A nanobody against a Deinococcus minor tail protein

The surface covered by this nanobody was mostly loop, with a few strand residues among the loops. It mixed acidic side chains with an exposed tyrosine, a tryptophan and several leucines and prolines. It belonged to a minor tail protein from Deinococcus, and the sequence used may be just one domain of that protein.

Target sequence: MAYEVSFQPSYDQFVLYDPHAPPNPEEAPLWDSPAEQNGLLSIRNTQLAVSCWDERDWTVTLFVGIEVFPGPPSPPLGEWPFHVEAALTVASGVLAVGDIMLMETPALCVPVPSGRVRLRIAGQPNPESGQRYVIQVWPES

Starting nanobody: QVQLVESGGALVQPGGSLRLSCAASGFISSAISLRWYRQAPGKEREWVAGMKVAFDEISYEDSVKGRFTISRDDARNTVYLQMNSLKPEDTAVYYCNVRKRGDYWGQGTQVTVSS

Predicted starting complex, target first:
Amino acid sequence: MAYEVSFQPSYDQFVLYDPHAPPNPEEAPLWDSPAEQNGLLSIRNTQLAVSCWDERDWTVTLFVGIEVFPGPPSPPLGEWPFHVEAALTVASGVLAVGDIMLMETPALCVPVPSGRVRLRIAGQPNPESGQRYVIQVWPES
Amino acid sequence: QVQLVESGGALVQPGGSLRLSCAASGFISSAISLRWYRQAPGKEREWVAGMKVAFDEISYEDSVKGRFTISRDDARNTVYLQMNSLKPEDTAVYYCNVRKRGDYWGQGTQVTVSS
């Protein structure tokens, strides 16, 4: 089943997270760890932030599609200059997409298998006015 | 909470050079972008140069291309702006910006280009 949303992201990023996960005070905040050395992706146990294209060159409307699969799918067709894989723990069975400034009010909530999931995140410029991401989600074996 | 301190601003003659530094209290290697802005008296703050860390993409405002160079030293958590062939119209307060969860700004450093 496919889900779609659009919104204007703050500070050139968007977040994928379990909106019901308890805070973990022993984890560094997003973007405050050497593990993000390339500035592309900041990953924690239950949340990750994705660096977007610089808004200086485009009107920033972020289009995000999410599809949930029973196992690893084929990558999305077409040319995707941005592509990464990651894993998250989504114990609630709900994966949210949201703005870093508004994580308490997610832009989209998607039912996923409860537990650890793999994510494939592919992104491209939107030739009309923004940025487009497709996200494939499946349970980690 | 990231704190930024710019330095290196000075009075210099036209055609001269300066290197600005921006020391950060947090990791710059994990930032989304590193940027320099400037603000001349009575004008809006304007973007000068930027580096998108993830894609190693560097860009410059047209009037400074070929004269200014943005760079970084991850070990020292410092961003630099090398300014060559300075002109009177480059006179401004220069501000460092680091984008992470939000935007962090320094206090600025004054650059004056005058005979």

All structures and binding effects here were computed estimates, not measurements. Residues are numbered sequentially along each chain, without an antibody numbering scheme. Each mutant was compared with the parent sequence, meaning the best design up to that point.

The nanobody began with all of its binding loops on the target. CDR1 lay along target Trp31 to Pro34 and also reached Asp12 and Asp54. CDR2 met target Asn38 to Leu40, Ser51 and Cys52, while CDR3 met Tyr11 to Gln13 and Leu30 to Asp32. In the framework, binder Trp47 rested against target Arg56.

The first mutant changed alanine 54 to leucine and lysine 100 to tyrosine, and computed binding went down sharply. In the parent, Ala54 of CDR2 had lain against target Gly39 and Leu40, with a hydrogen bond between its backbone and that of target Asn38. Lys100 of CDR3 had made hydrogen bonds to target Gln13 and Trp31 and a salt bridge to Asp32. The mutant could not be placed reliably, so either the added bulk or the lost charge might have been responsible.

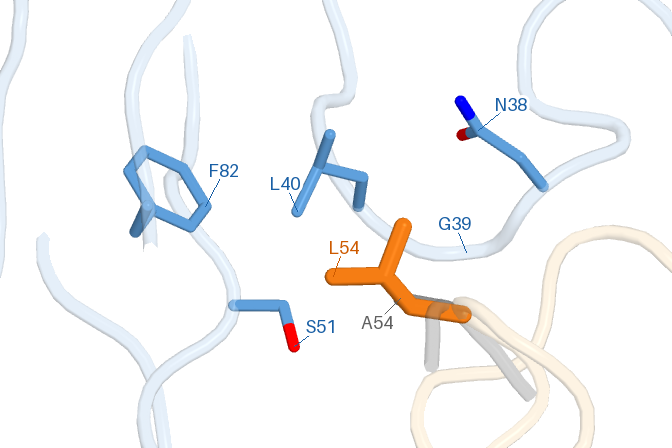
Alanine 54 to leucine, laid onto the parent's pose, with the old side chain in gray, the new one in orange and target Asn38, Gly39, Leu40, Ser51 and Phe82 in blue. Here and below, any dashes link polar atoms that lie close in one sampled model; the text goes by what most predictions agree on, which may be fewer bonds.

Changing aspartate 103 to glutamate was expected to reduce affinity greatly. This CDR3 residue touched target Tyr11 before and after, and it kept its charge while gaining a methylene group. Nearby, binder Arg99 lost its close packing with target Asp12, but so modest a shift did not readily explain the size of the drop.

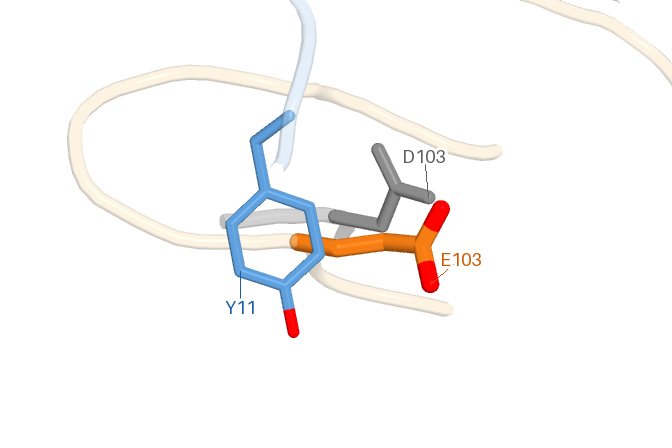
Aspartate 103 to glutamate beside target Tyr11.

With alanine 31 changed to glycine, predicted binding was reduced. The alanine, in CDR1, had only grazed target Gly39, whereas the glycine made a backbone hydrogen bond to target Ser51. Other contacts appeared, including a hydrogen bond from binder Ser33 to target Asp12. However, binder Ser30 lost its bond to target Trp31, and binder Ile32 drew away from target Gln13 and Ser51. Glycine's backbone freedom may have let the loop settle into a less favorable shape.

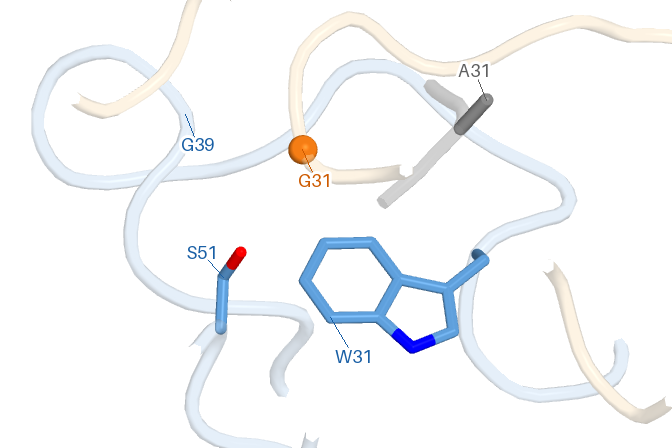
Alanine 31 to glycine, with the parent laid onto the mutant's pose, near target Trp31, Gly39 and Ser51.

Mutating arginine 35 to tyrosine sent computed binding far down. From the end of CDR1, the arginine had formed salt bridges with target Asp12 and Asp54. Its broad, positively charged guanidinium group suits a site between carboxylates, and a neutral tyrosine cannot supply that charge. No dependable complex emerged, which suggested that this pairing helped anchor the nanobody.

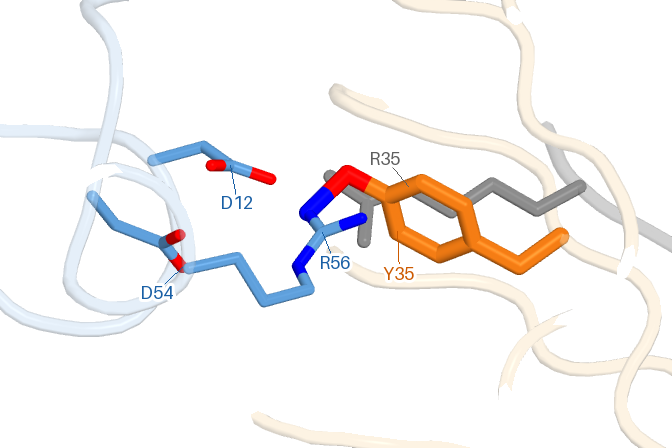
Arginine 35 to tyrosine near target Asp12, Asp54 and Arg56.

Alanine 54 to leucine was then tested alone, and predicted binding was greatly reduced. The leucine touched target Asn38 and Leu40, but the backbone hydrogen bond to Asn38 and the contact with Gly39 were gone. Backbones must approach closely to bond, and the larger side chain probably held them apart. This mutation was therefore damaging even with binder Lys100 intact.

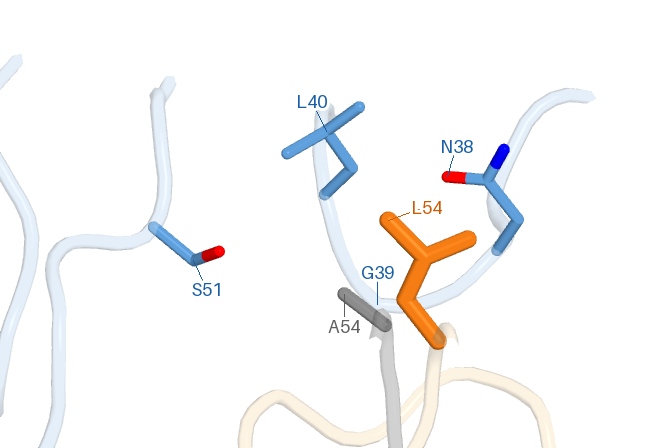
Alanine 54 to leucine among target Asn38, Gly39, Leu40 and Ser51.

Pairing phenylalanine 27 to isoleucine with glycine 102 to serine left predicted binding essentially unchanged. In CDR1, the phenylalanine had covered target Ser33 and Pro34, and the smaller isoleucine kept only Pro34. In CDR3, the serine firmed up a marginal contact with target Tyr11. Both positions may have been tolerant, or a small loss may have offset a small gain. The parent was kept.

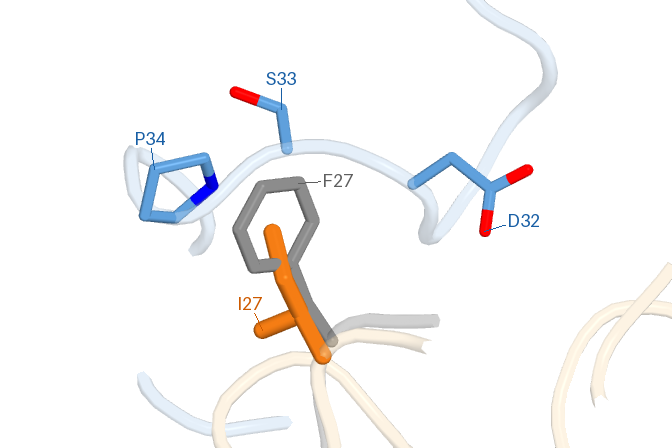
Phenylalanine 27 to isoleucine beside target Asp32, Ser33 and Pro34.

When glycine 102 was changed to asparagine, computed binding stayed about level. Like serine, asparagine lay against target Tyr11, which the glycine had hardly reached. There seemed to be room for a small polar side chain, but the extra contact brought no evident benefit and was not carried forward.

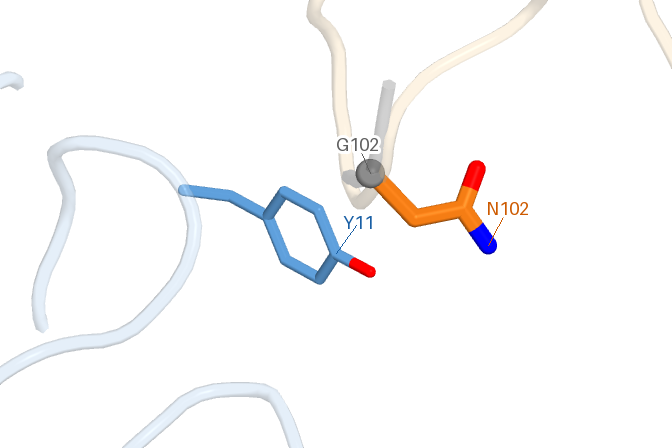
Glycine 102 to asparagine next to target Tyr11.

Serine 29 to arginine, together with lysine 100 to aspartate, was expected to reduce affinity severely. Ser29 of CDR1 had only brushed target Asn38 and Gly39, while binder Lys100 had paired with target Asp32. The aspartate would have put like charges near each other, and the long arginine may have crowded CDR1. Without a trustworthy model of the complex, these remained untested explanations.

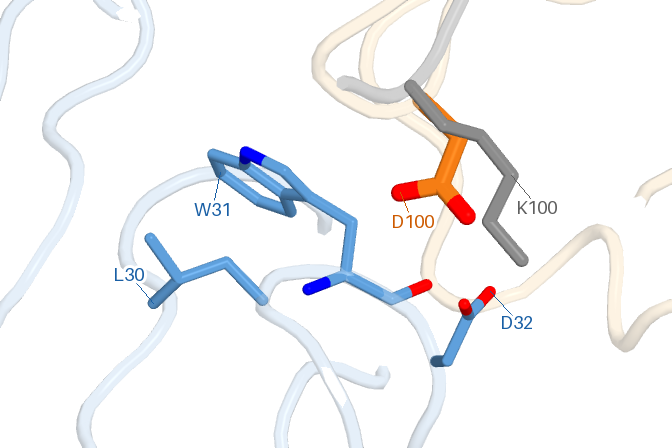
Lysine 100 to aspartate, laid onto the parent's pose, near target Leu30, Trp31 and Asp32.

Predicted binding was about the same after isoleucine 58 was changed to threonine. Neither side chain at this CDR2 position made lasting contact with the target, which probably explained why a swap from hydrophobic to polar mattered so little. The parent sequence kept its isoleucine.

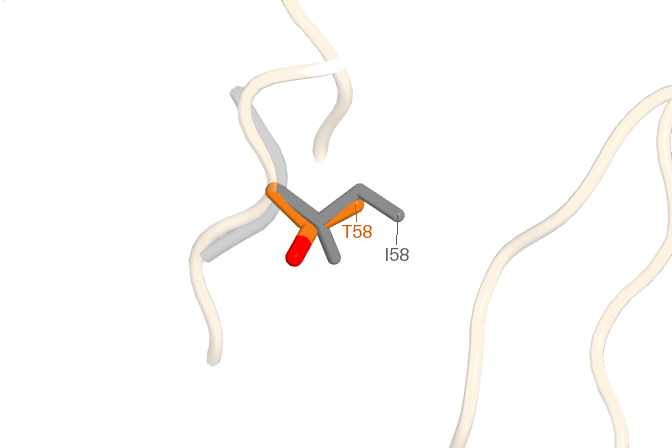
Isoleucine 58 to threonine, with no target residue close enough to be drawn.

Replacing arginine 99 with serine made computed binding fall steeply. This CDR3 arginine had rested against target Tyr11 and Asp12 and formed a salt bridge with the latter. Serine has neither the reach nor the charge to do the same, and the mutant had no well-defined position on the target. As with binder Arg35, a positive partner for target Asp12 appeared to matter.

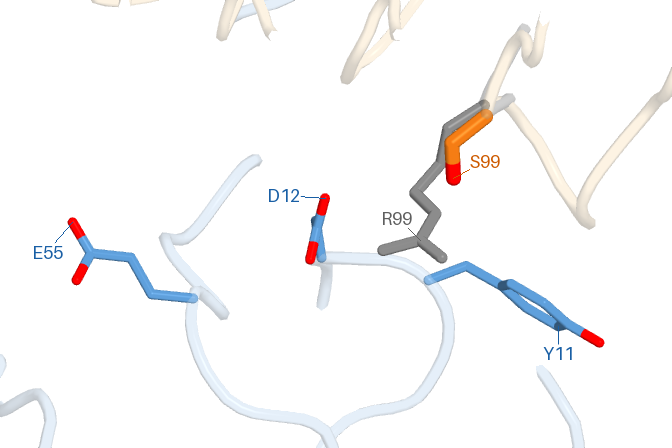
Arginine 99 to serine near target Tyr11, Asp12 and Glu55.

Another mutant combined serine 30 to asparagine with glycine 102 to proline, and its predicted binding was much reduced. Ser30 of CDR1 had bonded to the backbone of target Trp31 and touched Glu36, while binder Gly102 had sat at the edge of target Tyr11. How the mutant would dock was uncertain. Asparagine may have been too large, or proline may have restricted a CDR3 backbone that had accepted serine and asparagine.

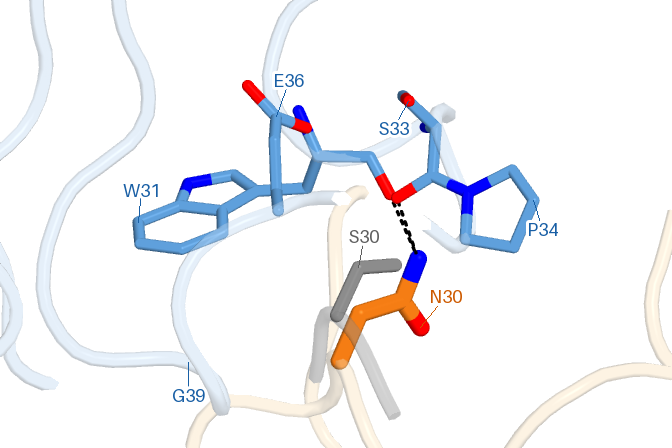
Serine 30 to asparagine among target Trp31, Ser33, Pro34, Glu36 and Gly39.

Changing isoleucine 32 to valine was expected to enhance affinity. The valine, in CDR1 and shorter by one carbon, kept the contacts with target Asp12, Gln13 and Trp31 but gave up Ser51. Binder Ser30 gained a hydrogen bond to the backbone of target Ser33, and binder Arg101 gained contact with target Pro29 and a bond to the backbone of Leu30. The smaller side chain may have let the surrounding loops seat better, even though binder Lys100 lost its salt bridge to target Asp32. This mutant became the parent sequence.

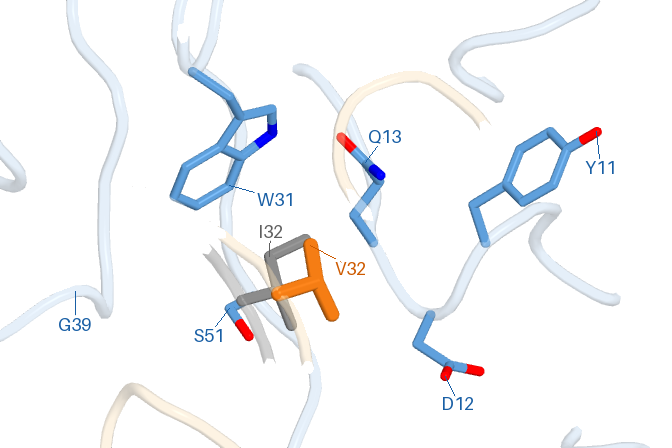
Isoleucine 32 to valine among target Tyr11, Asp12, Gln13, Trp31, Gly39 and Ser51.

On that background, serine 30 to methionine plus serine 59 to tryptophan lowered computed binding. The methionine lay along target Ser33, Pro34 and Ala35 without the serine's hydrogen bonds, and binder Phe27 lost touch with target Pro34. In CDR2, the tryptophan reached target Asp54, where the serine had made no lasting contact. Methionine may have crowded its neighbor, or tryptophan may have been a poor partner for a carboxylate.

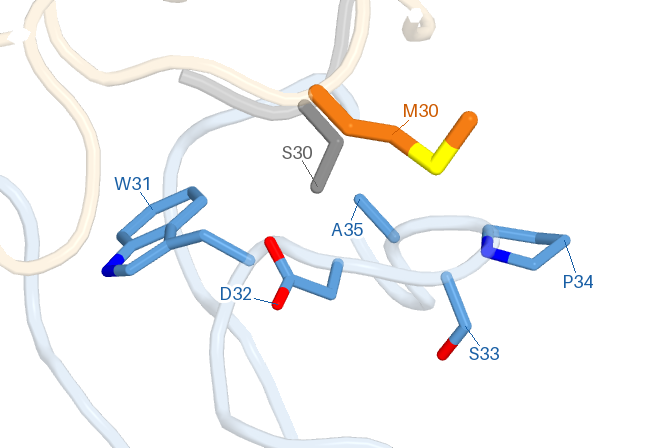
Serine 30 to methionine along target Trp31 to Ala35.

Serine 33 to tyrosine and serine 59 to aspartate, made together, reduced predicted binding drastically. Ser33 of CDR1 had been just within reach of target Asp12, and binder Ser59 had been largely clear of the target. No reliable arrangement was found for the mutant. A bulky ring beside target Asp12 and a new negative charge near target Asp54 were both plausible causes.

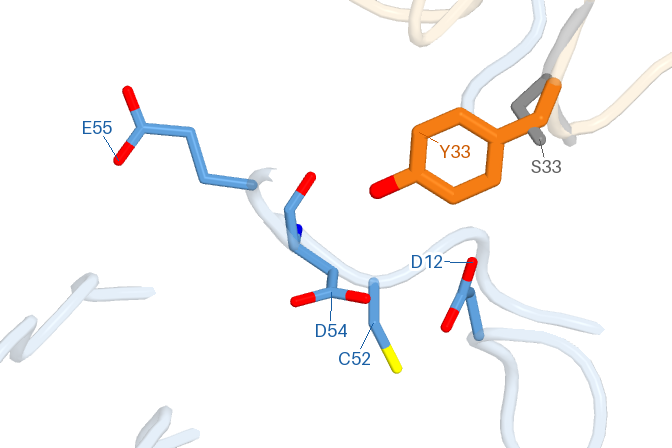
Serine 33 to tyrosine, laid onto the parent's pose, near target Asp12, Cys52, Asp54 and Glu55.

With serine 30 changed to alanine and lysine 100 to serine, computed binding went up. The alanine touched target Ser33 but gave up the hydrogen bonds to the backbone of target Trp31 and Ser33. Binder Ser100 lost the lysine's bond to target Trp31, yet still lay against that residue and kept a backbone bond to Gln13. Binder Phe27 left target Ser33, while binder Ser29 gained contact with target Pro34 and a backbone hydrogen bond with Ala35. Binder Phe55 also made a backbone bond with target Asn38. The smaller side chains may have allowed this closer backbone fit, though the pair did not reveal each one's share. Both mutations joined Val32 in the parent sequence.

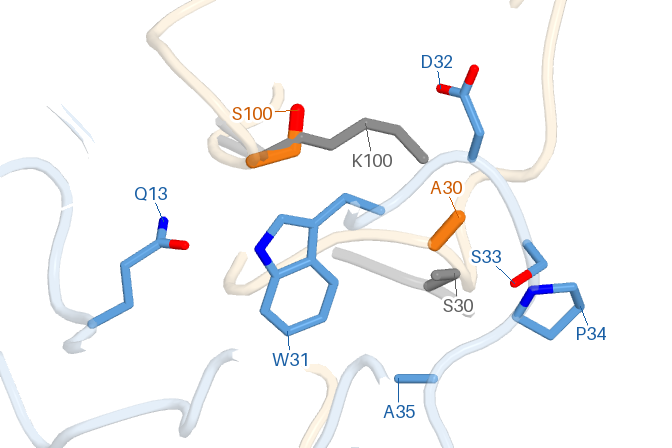
Serine 30 to alanine and lysine 100 to serine, with target Gln13 and Trp31 to Ala35.

Returning valine 32 to isoleucine while changing alanine 54 to proline was expected to weaken affinity considerably. Each new residue touched the same target residues as its predecessor. Elsewhere, binder Lys52 gained contact with target Asp54, but binder Ser29 left target Pro34 and binder Phe55 lost its backbone bond with target Asn38. The rigid proline may have distorted CDR2, although isoleucine had already fared worse than valine and could have contributed.

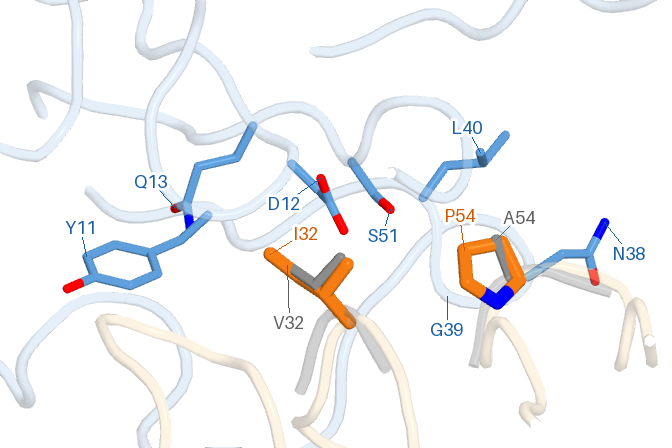
Valine 32 to isoleucine and alanine 54 to proline, with target Tyr11 to Gln13, Asn38 to Leu40 and Ser51.

Changing alanine 30 back to serine brought predicted binding down sharply. The serine regained its hydrogen bond to the backbone of target Trp31 and touched Pro34 instead of Ser33. Binder Lys52 gained contact with target Ser51, while binder Ser29 again lost target Pro34. This reversal isolated position 30 and showed that alanine was strongly preferred when Ser100 was present. The restored bond may have held CDR1 in a less favorable position.

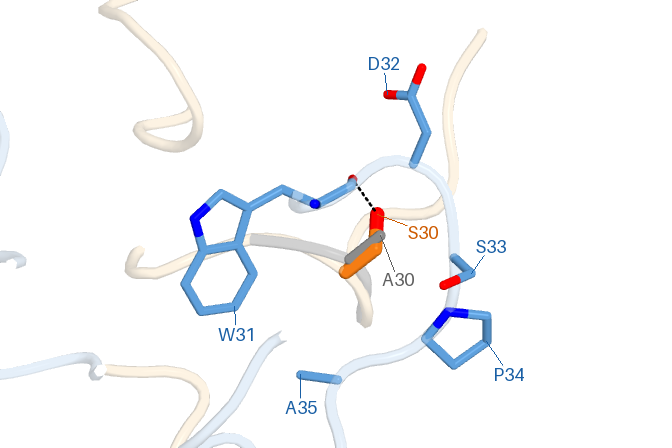
Alanine 30 to serine along target Trp31 to Ala35.

The best design overall carried serine 30 to alanine, isoleucine 32 to valine and lysine 100 to serine. Its predicted binding was far better than that of the starting nanobody, and its interface was modelled with confidence.

Final nanobody: QVQLVESGGALVQPGGSLRLSCAASGFISAAVSLRWYRQAPGKEREWVAGMKVAFDEISYEDSVKGRFTISRDDARNTVYLQMNSLKPEDTAVYYCNVRSRGDYWGQGTQVTVSS

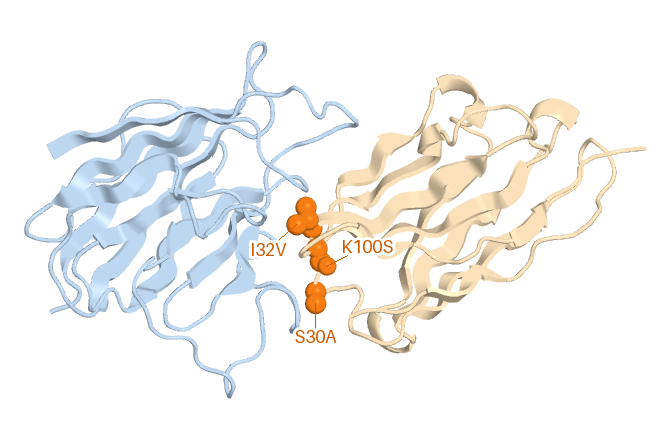
The whole final complex, with the target in pale blue, the binder in pale orange and the side chains that differ from the start as orange spheres.

The predictions favored a binder that met this target's acidic patch with positive charge. Binder Arg35 paired with target Asp12 and Asp54, binder Arg99 paired with Asp12, and replacing either was very costly. At binder position 103, aspartate was much preferred to glutamate beside target Tyr11. Binder Arg101 ended up paired with target Asp32, Lys52 bonded to target Ser51 and Cys52, Phe55 met target Asn38 and Leu40, and Trp47 met target Arg56, but none of these was tested by mutation.

Around those charges, the predictions favored compact side chains that let the backbones approach: alanine at binder positions 30, 31 and 54, valine at 32, and serine at 100 in company with Ala30. Positions 58 and 102, and probably 27, tolerated modest changes without gain. The changes to avoid were leucine at 54, glycine at 31 and a return to serine at 30. Evidence from paired mutations also cautioned against bulk at 29, 30, 33, 59 or 100, proline at 54 or 102, and new negative charge facing the target's aspartates.